Designing a minibinder against a Haloferax OsmC family peroxiredoxin

The target is an OsmC family peroxiredoxin from Haloferax, or possibly one domain of it.

Target sequence: MTDIQTSTVSDEGFASTSQVGDFNLAIDALDEAGPNPNATLVATYASCFLPAFRVGGQKTGFDDLGKIQIDADAVLDDADDLVEISFDVYVERALSDEEFAEITALAEDICHVHDAIRDGLQADVTVVGGAF

Starting binder sequence: SAEARRKMRRTIRRLFLAQRRLKRVQALLKRFKEEGSSESNIRIVERRVRRLKRYIKRYAEELRRLASSPELRELLARLMAEVKAEQ

Here is the predicted structure of the unmutated complex.
Amino acid sequence: MTDIQTSTVSDEGFASTSQVGDFNLAIDALDEAGPNPNATLVATYASCFLPAFRVGGQKTGFDDLGKIQIDADAVLDDADDLVEISFDVYVERALSDEEFAEITALAEDICHVHDAIRDGLQADVTVVGGAF
Amino acid sequence: SAEARRKMRRTIRRLFLAQRRLKRVQALLKRFKEEGSSESNIRIVERRVRRLKRYIKRYAEELRRLASSPELRELLARLMAEVKAEQ
């Protein structure tokens, strides 16, 4: 039994459309008709981490973190393999370093995409509050 | 060539994003210093400023290498205007 089914189609070249449920994602290895697969992976990883960070806040008594922005960066090697990912996290709420460290640790446990990324590539997360 | 055009457009987008991030992070750093935010917060934001400046320098250097002829320099200027208009 499979819980996720997708269809990815390219009529020609390196651009494709991925059907995911009722949604379509335009992806292009050449960065023309859509973001490339590596960039898309990094963006969806941040998209999973952000709500996990909110849940980590809830679990530690902070359900009012406000606006959260993640600026993500990634490094590719000469073979175009991802070798480093980092998340710069900006949070509206001002909390202590210890409170953010606890929230971050919970977020890393909660985020299933983080868990799917192998050791050594998982994002290096740095958080600053009062950022808005 | 089509490849050169793609590389220029990609690098311009990276440059503009890094510049937008730097502007925001520099404003945050200034506010933190004026408000007397913690040393930890200031150090984090200062590191981000330094990193973003390195990215901008690298992308600018790459664009100069790609724009090696008068024709390519004109193409670069046109692509920069196009990408800026997309914002």
């Amino acid at each position: 039994m499979t819980d996720i089914q997708t269809s990815t189609v390219s009529d020609e070249g390196f651009a494709s459309t991925s059907q995911v449920g009722d949604f379509n994602l335009a992806i292009d290895a050449l960065d023309e008709a859509g973001p490339n697969p590596n960039a898309t992976l990094v963006a969806t990883y941040a998209s999973c981490f952000l709500p996990a960070f909110r849940v980590g806040g809830q679990k530690t008594g902070f359900d009012d973190l406000g606006k959260i922005q993640i600026d993500a960066d990634a490094v590719l090697d000469d073979a175009d393999d991802l070798v480093e990912i980092s998340f710069d996290v900006y949070v509206e709420r001002a909390l202590s370093d210890e409170e953010f460290a606890e929230i971050t640790a919970l977020a890393e446990d909660i985020c299933h995409v983080h868990d799917a990324i192998r050791d050594g590539l998982q994002a290096d997360v740095t958080v600053v509050g009062g950022a808005f | 060539s089509a490849e050169a055009r793609r590389k220029m457009r990609r690098t311009i987008r990276r440059l503009f994003l890094a510049q937008r991030r730097l502007k925001r992070v520099q404003a945050l750093l200034k506010r933190f210093k004026e408000e007397g935010s913690s040393e930890s917060n200031i150090r984090i934001v200062e590191r981000r400023v330094r990193r973003l400046k390195r990215y901008i320098k690298r992308y600018a250097e790459e664009l100069r290498r790609l724009a090696s002829s008068p024709e390519l320099r004109e193409l670069l200027a046109r692509l920069m205007a196009e990408v800026k208009a997309e914002q």

Every structure and outcome here reflects a computed view of the interface, and none is a laboratory measurement.

The first design replaces R with F at position 24 and V with A at position 25, both in the binder's first helix. The predicted effect is positive. R24 lies against the target's Y90, while F24 reaches both Y90 and F132, and an aromatic ring plausibly suits these aromatic neighbors. Position 25 only grazes Y90 with either side chain. Elsewhere, binder R31 gains a hydrogen bond to the backbone of target A131, V45 meets target V128, and R48 loses its hydrogen bond to Y90. Both replacements are carried forward as the running best.

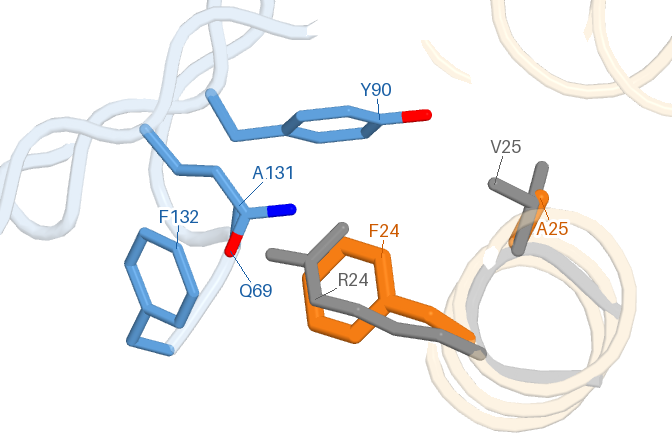
R to F at position 24 and V to A at position 25 near target Y90 and F132, with old side chains gray, new ones orange and target residues blue. The close-ups each come from a single predicted structure, whose polar contacts are dashed; the text follows the consensus of the predictions, so the two can differ.

The next design changes I to K at position 44 and R to I at position 48, in the second helix. It is predicted to strengthen binding. I44 rests on the target's T126. K44 lays its carbon chain along T126 and V128, forms a salt bridge with D97 and hydrogen bonds to the V127 backbone. I48 gives up the arginine's salt bridge with target D88 and hydrogen bond to the T126 backbone, but stays against D88 and Y90. The lysine's new bonds are an appealing explanation, though neither replacement is tested alone. Both join the running best.

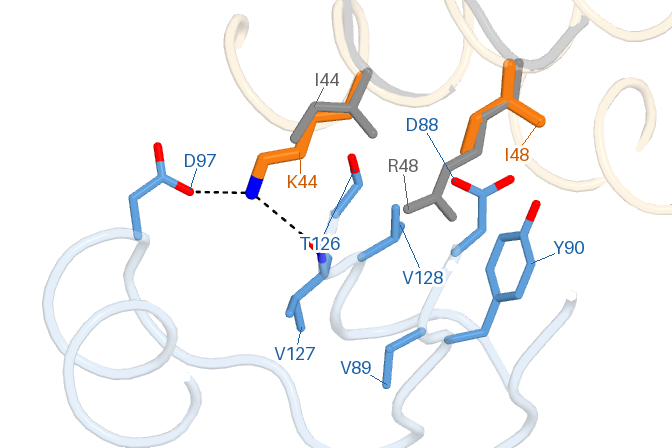
I to K at position 44 and R to I at position 48, with target D88, Y90, D97 and T126 to V128.

With K to A at position 7 and L to H at position 52, the prediction is essentially unchanged. Binder position 7 has no lasting hold on the target before or after. H52 brushes target D73 and D88, which the leucine does not, but so light a touch seems to add little. Neither replacement is kept.

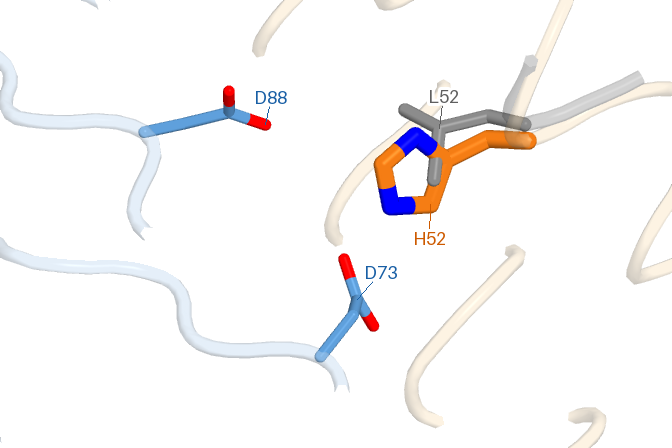
L to H at position 52, beside target D73 and D88.

A design with F to H at position 24 and K to L at position 44 comes out behind in the prediction. The smaller, more polar H24 keeps the target's Y90 but loses F132. Leucine has no charged tip, so the bonds to target D97 and V127 vanish, and L44 only skims the strand from T126 to V128. Either change could be responsible, and the running best stands.

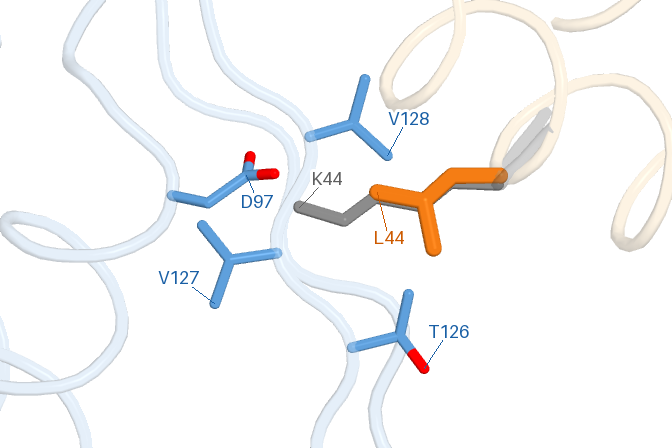
K to L at position 44, with target D97, T126, V127 and V128.

Changing R to H at position 21 and F to M at position 24 gives a predicted loss. R21 forms salt bridges with the target's D71 and D73 and a hydrogen bond to the A72 backbone. Histidine, shorter and mostly uncharged, manages only to touch D71 and hydrogen bond to D73. M24 still covers target Y90 and F132, so suspicion falls mainly on position 21. The design is set aside.

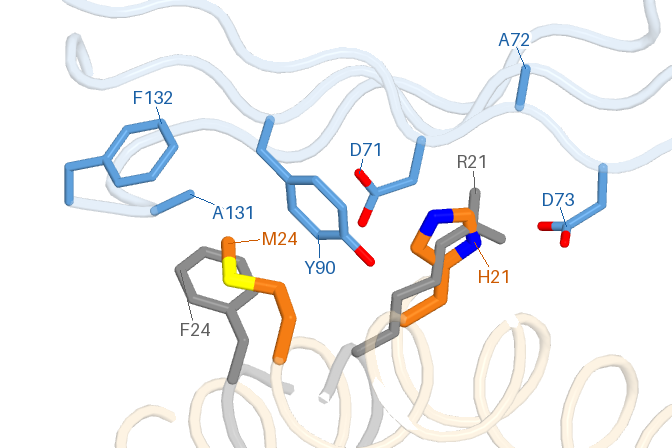
R to H at position 21 and F to M at position 24, with target D71, A72, D73, Y90 and F132.

F to M at position 24, now paired with R to N at position 47, is level with the running best by the score. M24 lies against target Y90 and F132 and also reaches Q69, while binder position 47 makes no regular contact either way. A sizable hydrophobic side chain apparently serves at position 24 even without a ring, which further implicates H21 in the previous design. The running best keeps F24 and R47.

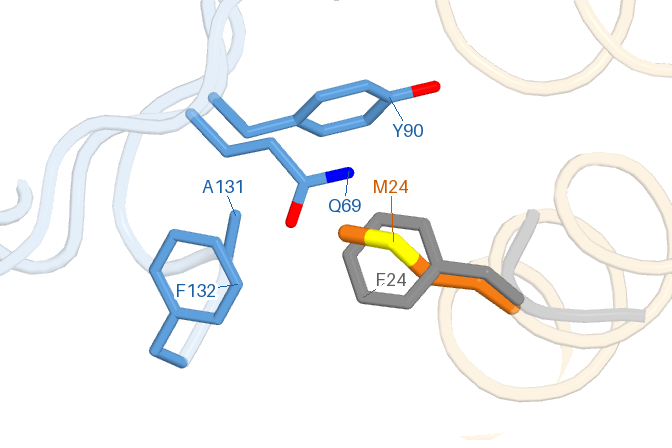
F to M at position 24, among target Q69, Y90, A131 and F132.

Replacing K with E at position 7 and Y with H at position 55 has a neutral predicted effect. The charge reversal falls where the binder does not engage the target. Y55 leans on target D73 and the smaller H55 hardly reaches it, suggesting that this contact matters little. Nothing is carried forward.

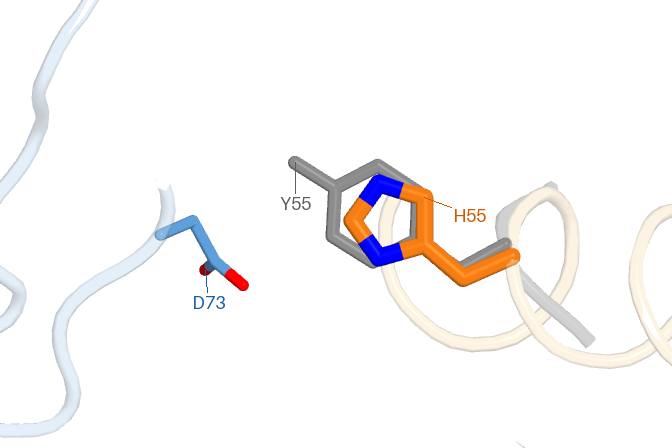
Y to H at position 55, next to target D73.

The design with N to H at position 41 and K to R at position 44 is inferior by the score. Position 41 trades a faint contact with target G129 for faint ones with L95 and D97. R44 preserves the D97 salt bridge and lies along T126 and V128, but lacks the hydrogen bond to the V127 backbone. Arginine's broad, flat tip may fit less well than lysine's compact amine, although H41 could also contribute. Both are dropped.

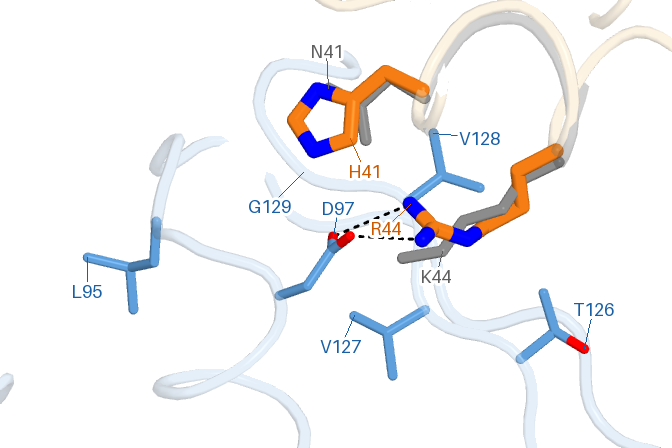
K to R at position 44 and N to H at position 41, with target L95, D97 and T126 to G129.

R to M at position 21 together with K to R at position 44 is predicted to weaken binding. Methionine still rests on the target's D71 but cannot form the salt bridges or the bond to the A72 backbone. R44 again holds target D97 and misses the V127 backbone, and here it also loses V128. With polar contacts lost at both sites, the cause cannot be narrowed to one. The running best remains.

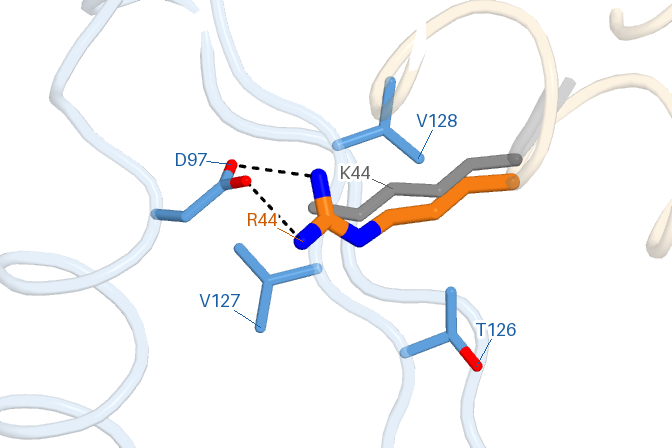
K to R at position 44, with target D97, T126, V127 and V128.

The predicted effect of L to V at position 28 and I to L at position 48 is negative. L28 spans the target's Y90 and A131, whereas the shorter valine just grazes A131. L48 keeps Y90 but leaves D88, and binder Y55 slips away from target D73. Both replacements preserve hydrophobic character, so length and branching seem to matter around Y90. Neither is adopted.

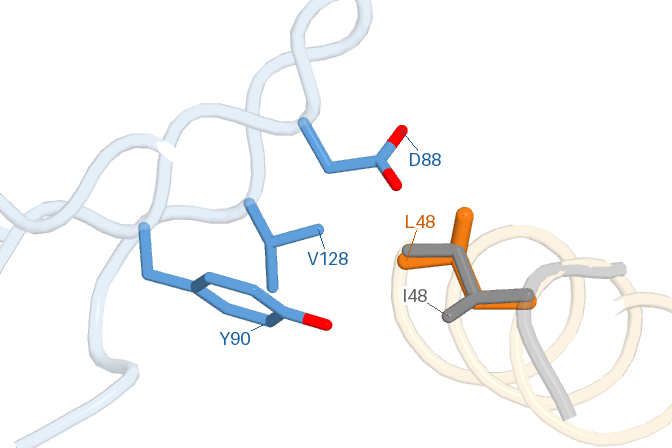
I to L at position 48, with target D88, Y90 and V128.

Y to F at position 59 and A to K at position 60 leave the prediction about where it was. Both sit in the binder's second helix beyond the contact surface, so the lost hydroxyl and the added charge have no target partner to affect. The running best is unchanged.

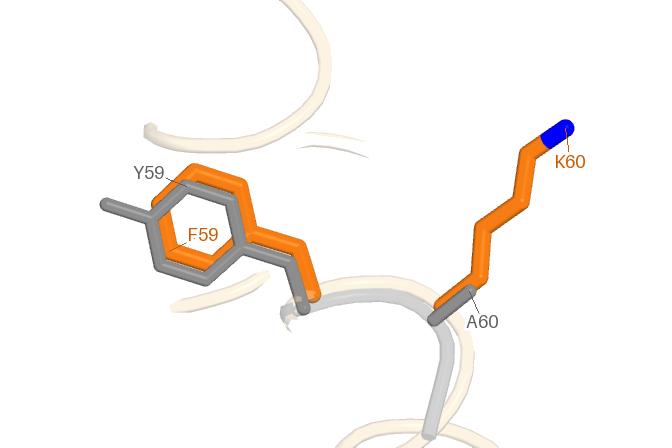
Y to F at position 59 and A to K at position 60, with no target residue close enough to draw.

Another design takes K to E at position 7 and R to K at position 9, and it ties in the prediction. None of these first-helix side chains, old or new, stays in touch with the target. Binder position 7 has now tolerated both a neutral and an acidic residue. These replacements are not retained.

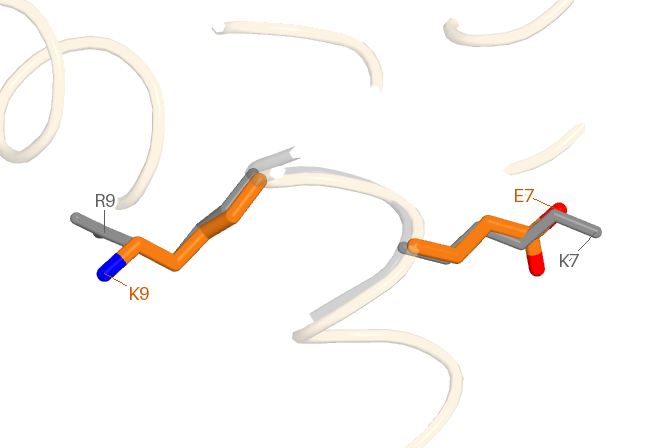
K to E at position 7 and R to K at position 9, with no target residue near enough to show.

Combining K to R at position 44 with I to T at position 48 brings a predicted loss. R44 once more keeps target D97 without bonding to the V127 backbone. Threonine is branched like isoleucine but smaller and polar, and it scarcely meets target D88 and Y90. Binder R21 also loses its bond to the A72 backbone. Every design with R44 has fallen behind, though always with a second replacement. K44 and I48 stay.

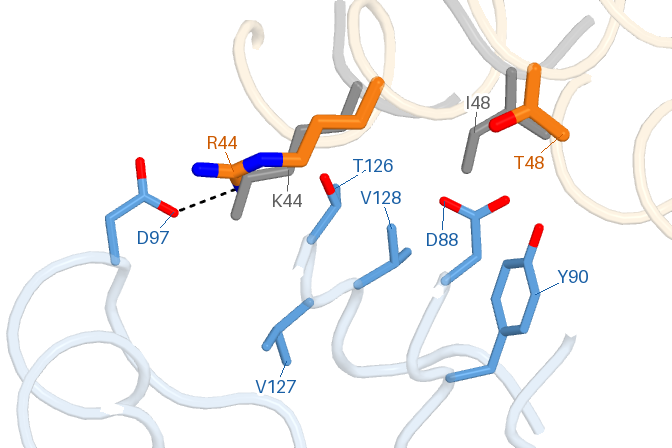
K to R at position 44 and I to T at position 48, with target D88, Y90, D97 and T126 to V128.

L to V at position 28 with K to L at position 44 comes out behind in the prediction. V28 touches target A131 but falls short of Y90. L44 lies on T126 and V128 without the lysine's bonds to D97 and V127. The binder's S40 also loses target D97, I48 loses Y90, and Y55 loses D73. Hydrophobic contact alone appears insufficient at position 44, though V28 may share the cost. The design is discarded.

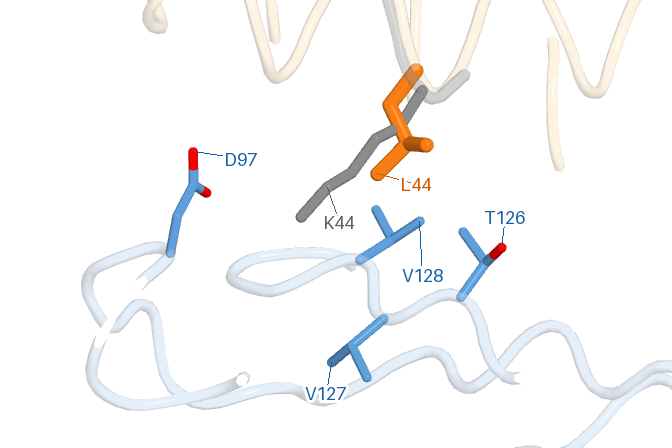
K to L at position 44, beside target D97 and T126 to V128.

A to Q at position 25 and R to Y at position 51 are together predicted to weaken binding. Q25 rests on the target's Y90 and hydrogen bonds to it, where alanine hardly reaches. Y51 turns a salt bridge with target D88 into a hydrogen bond. Binder R47 gains a bond to T126, but R21 loses its close fit to D71 and its bond to A72, and V45 loses V128. New hydrogen bonds may not pay for such disturbances nearby. The running best holds.

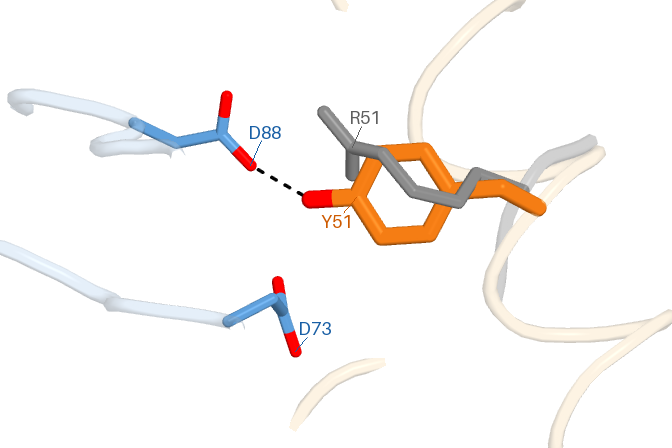
R to Y at position 51, near target D73 and D88.

With R to K at position 13 and R to H at position 51, there is no appreciable predicted change. K13 loses a marginal contact with target D31, and H51 gives up the D88 salt bridge entirely. That bridge therefore seems dispensable, and its loss alone is unlikely to explain the previous design's result. Neither replacement is kept.

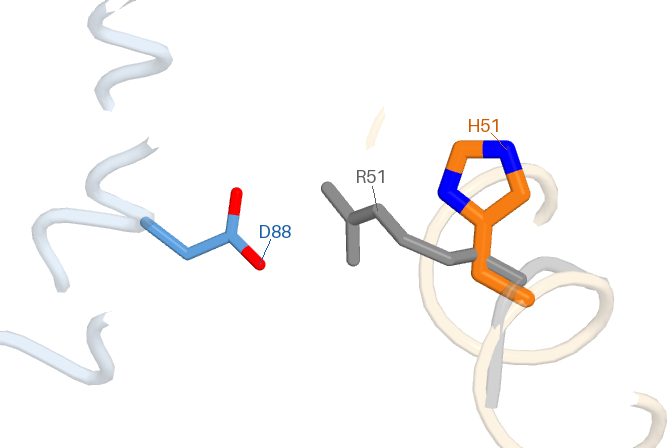
R to H at position 51, with target D88.

Changing R to F at position 6 and R to V at position 21 produces a large predicted loss. F6 stays against L30 in a target loop but loses E32 and the salt bridge to it, and binder R10 loses its bridge to neighboring D31. V21 touches target D71 with none of the arginine's bonds to D71, A72 or D73. Leaving two acidic patches without positive partners at once probably explains the size of the drop. The running best is retained.

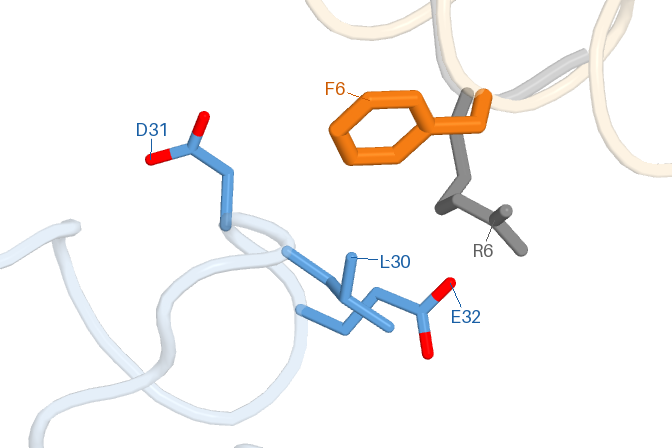
R to F at position 6, with target L30, D31 and E32.

K to A at position 23 and R to K at position 51 come out even in the prediction. Binder position 23 is clear of the target either way. K51 bridges to both target D88 and D73, while binder R21 loses its bond to the A72 backbone. The extra salt bridge brings no net predicted gain, and the running best stays.

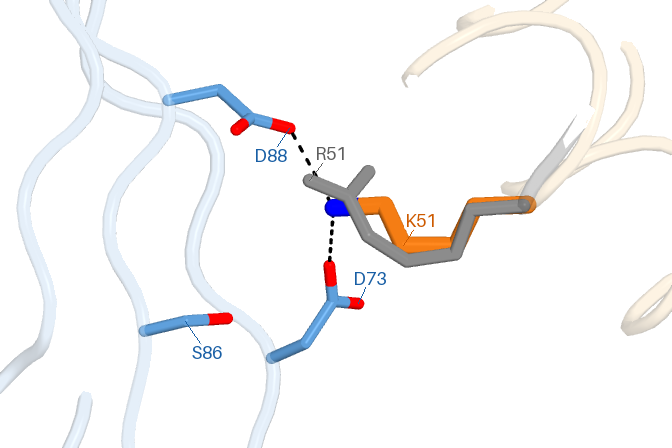
R to K at position 51, with target D73, S86 and D88.

The overall best is the second design, carrying F24, A25, K44 and I48. It is superior to the start by the score, and its interface is predicted with confidence.

Final binder sequence: SAEARRKMRRTIRRLFLAQRRLKFAQALLKRFKEEGSSESNIRKVERIVRRLKRYIKRYAEELRRLASSPELRELLARLMAEVKAEQ

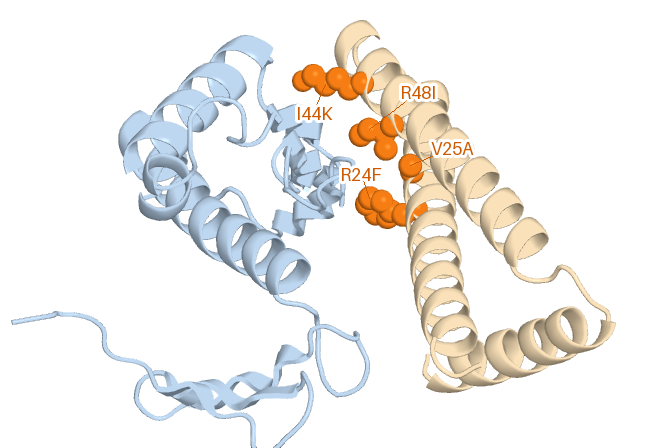
The whole final complex, with the target pale blue, the binder pale orange and the side chains that differ from the start as orange spheres.

Against this target, the predictions favor a hydrophobic center with well-placed positive charges around it. Since replacements come in pairs, the preferences at single positions are inferences. Around the target's Y90, the binder does best with a large hydrophobic residue at position 24 (F or M), leucine at 28 and isoleucine at 48, with a small alanine at 25. Binder F32 and V45 extend this surface to target V128, and R31 bonds to the backbone of G130 and A131, though these three are never varied.

Among the charges, the predictions favor arginine at binder position 21 for the target's D71, A72 and D73, and lysine at 44 to reach both D97 and the V127 backbone. R6 and R10 pair with the acidic loop at target D31 and E32 and look worth keeping, although the evidence there is thinner. Binder positions 7, 9, 13, 23, 47, 52, 55, 59 and 60 tolerate the replacements tried, and position 51 accepts K or H. The changes to avoid are those accompanying predicted losses: uncharged residues at 6 or 21, leucine or arginine at 44, histidine at 24 or 41, a shorter side chain at 28, leucine or threonine at 48, and Q25 paired with Y51.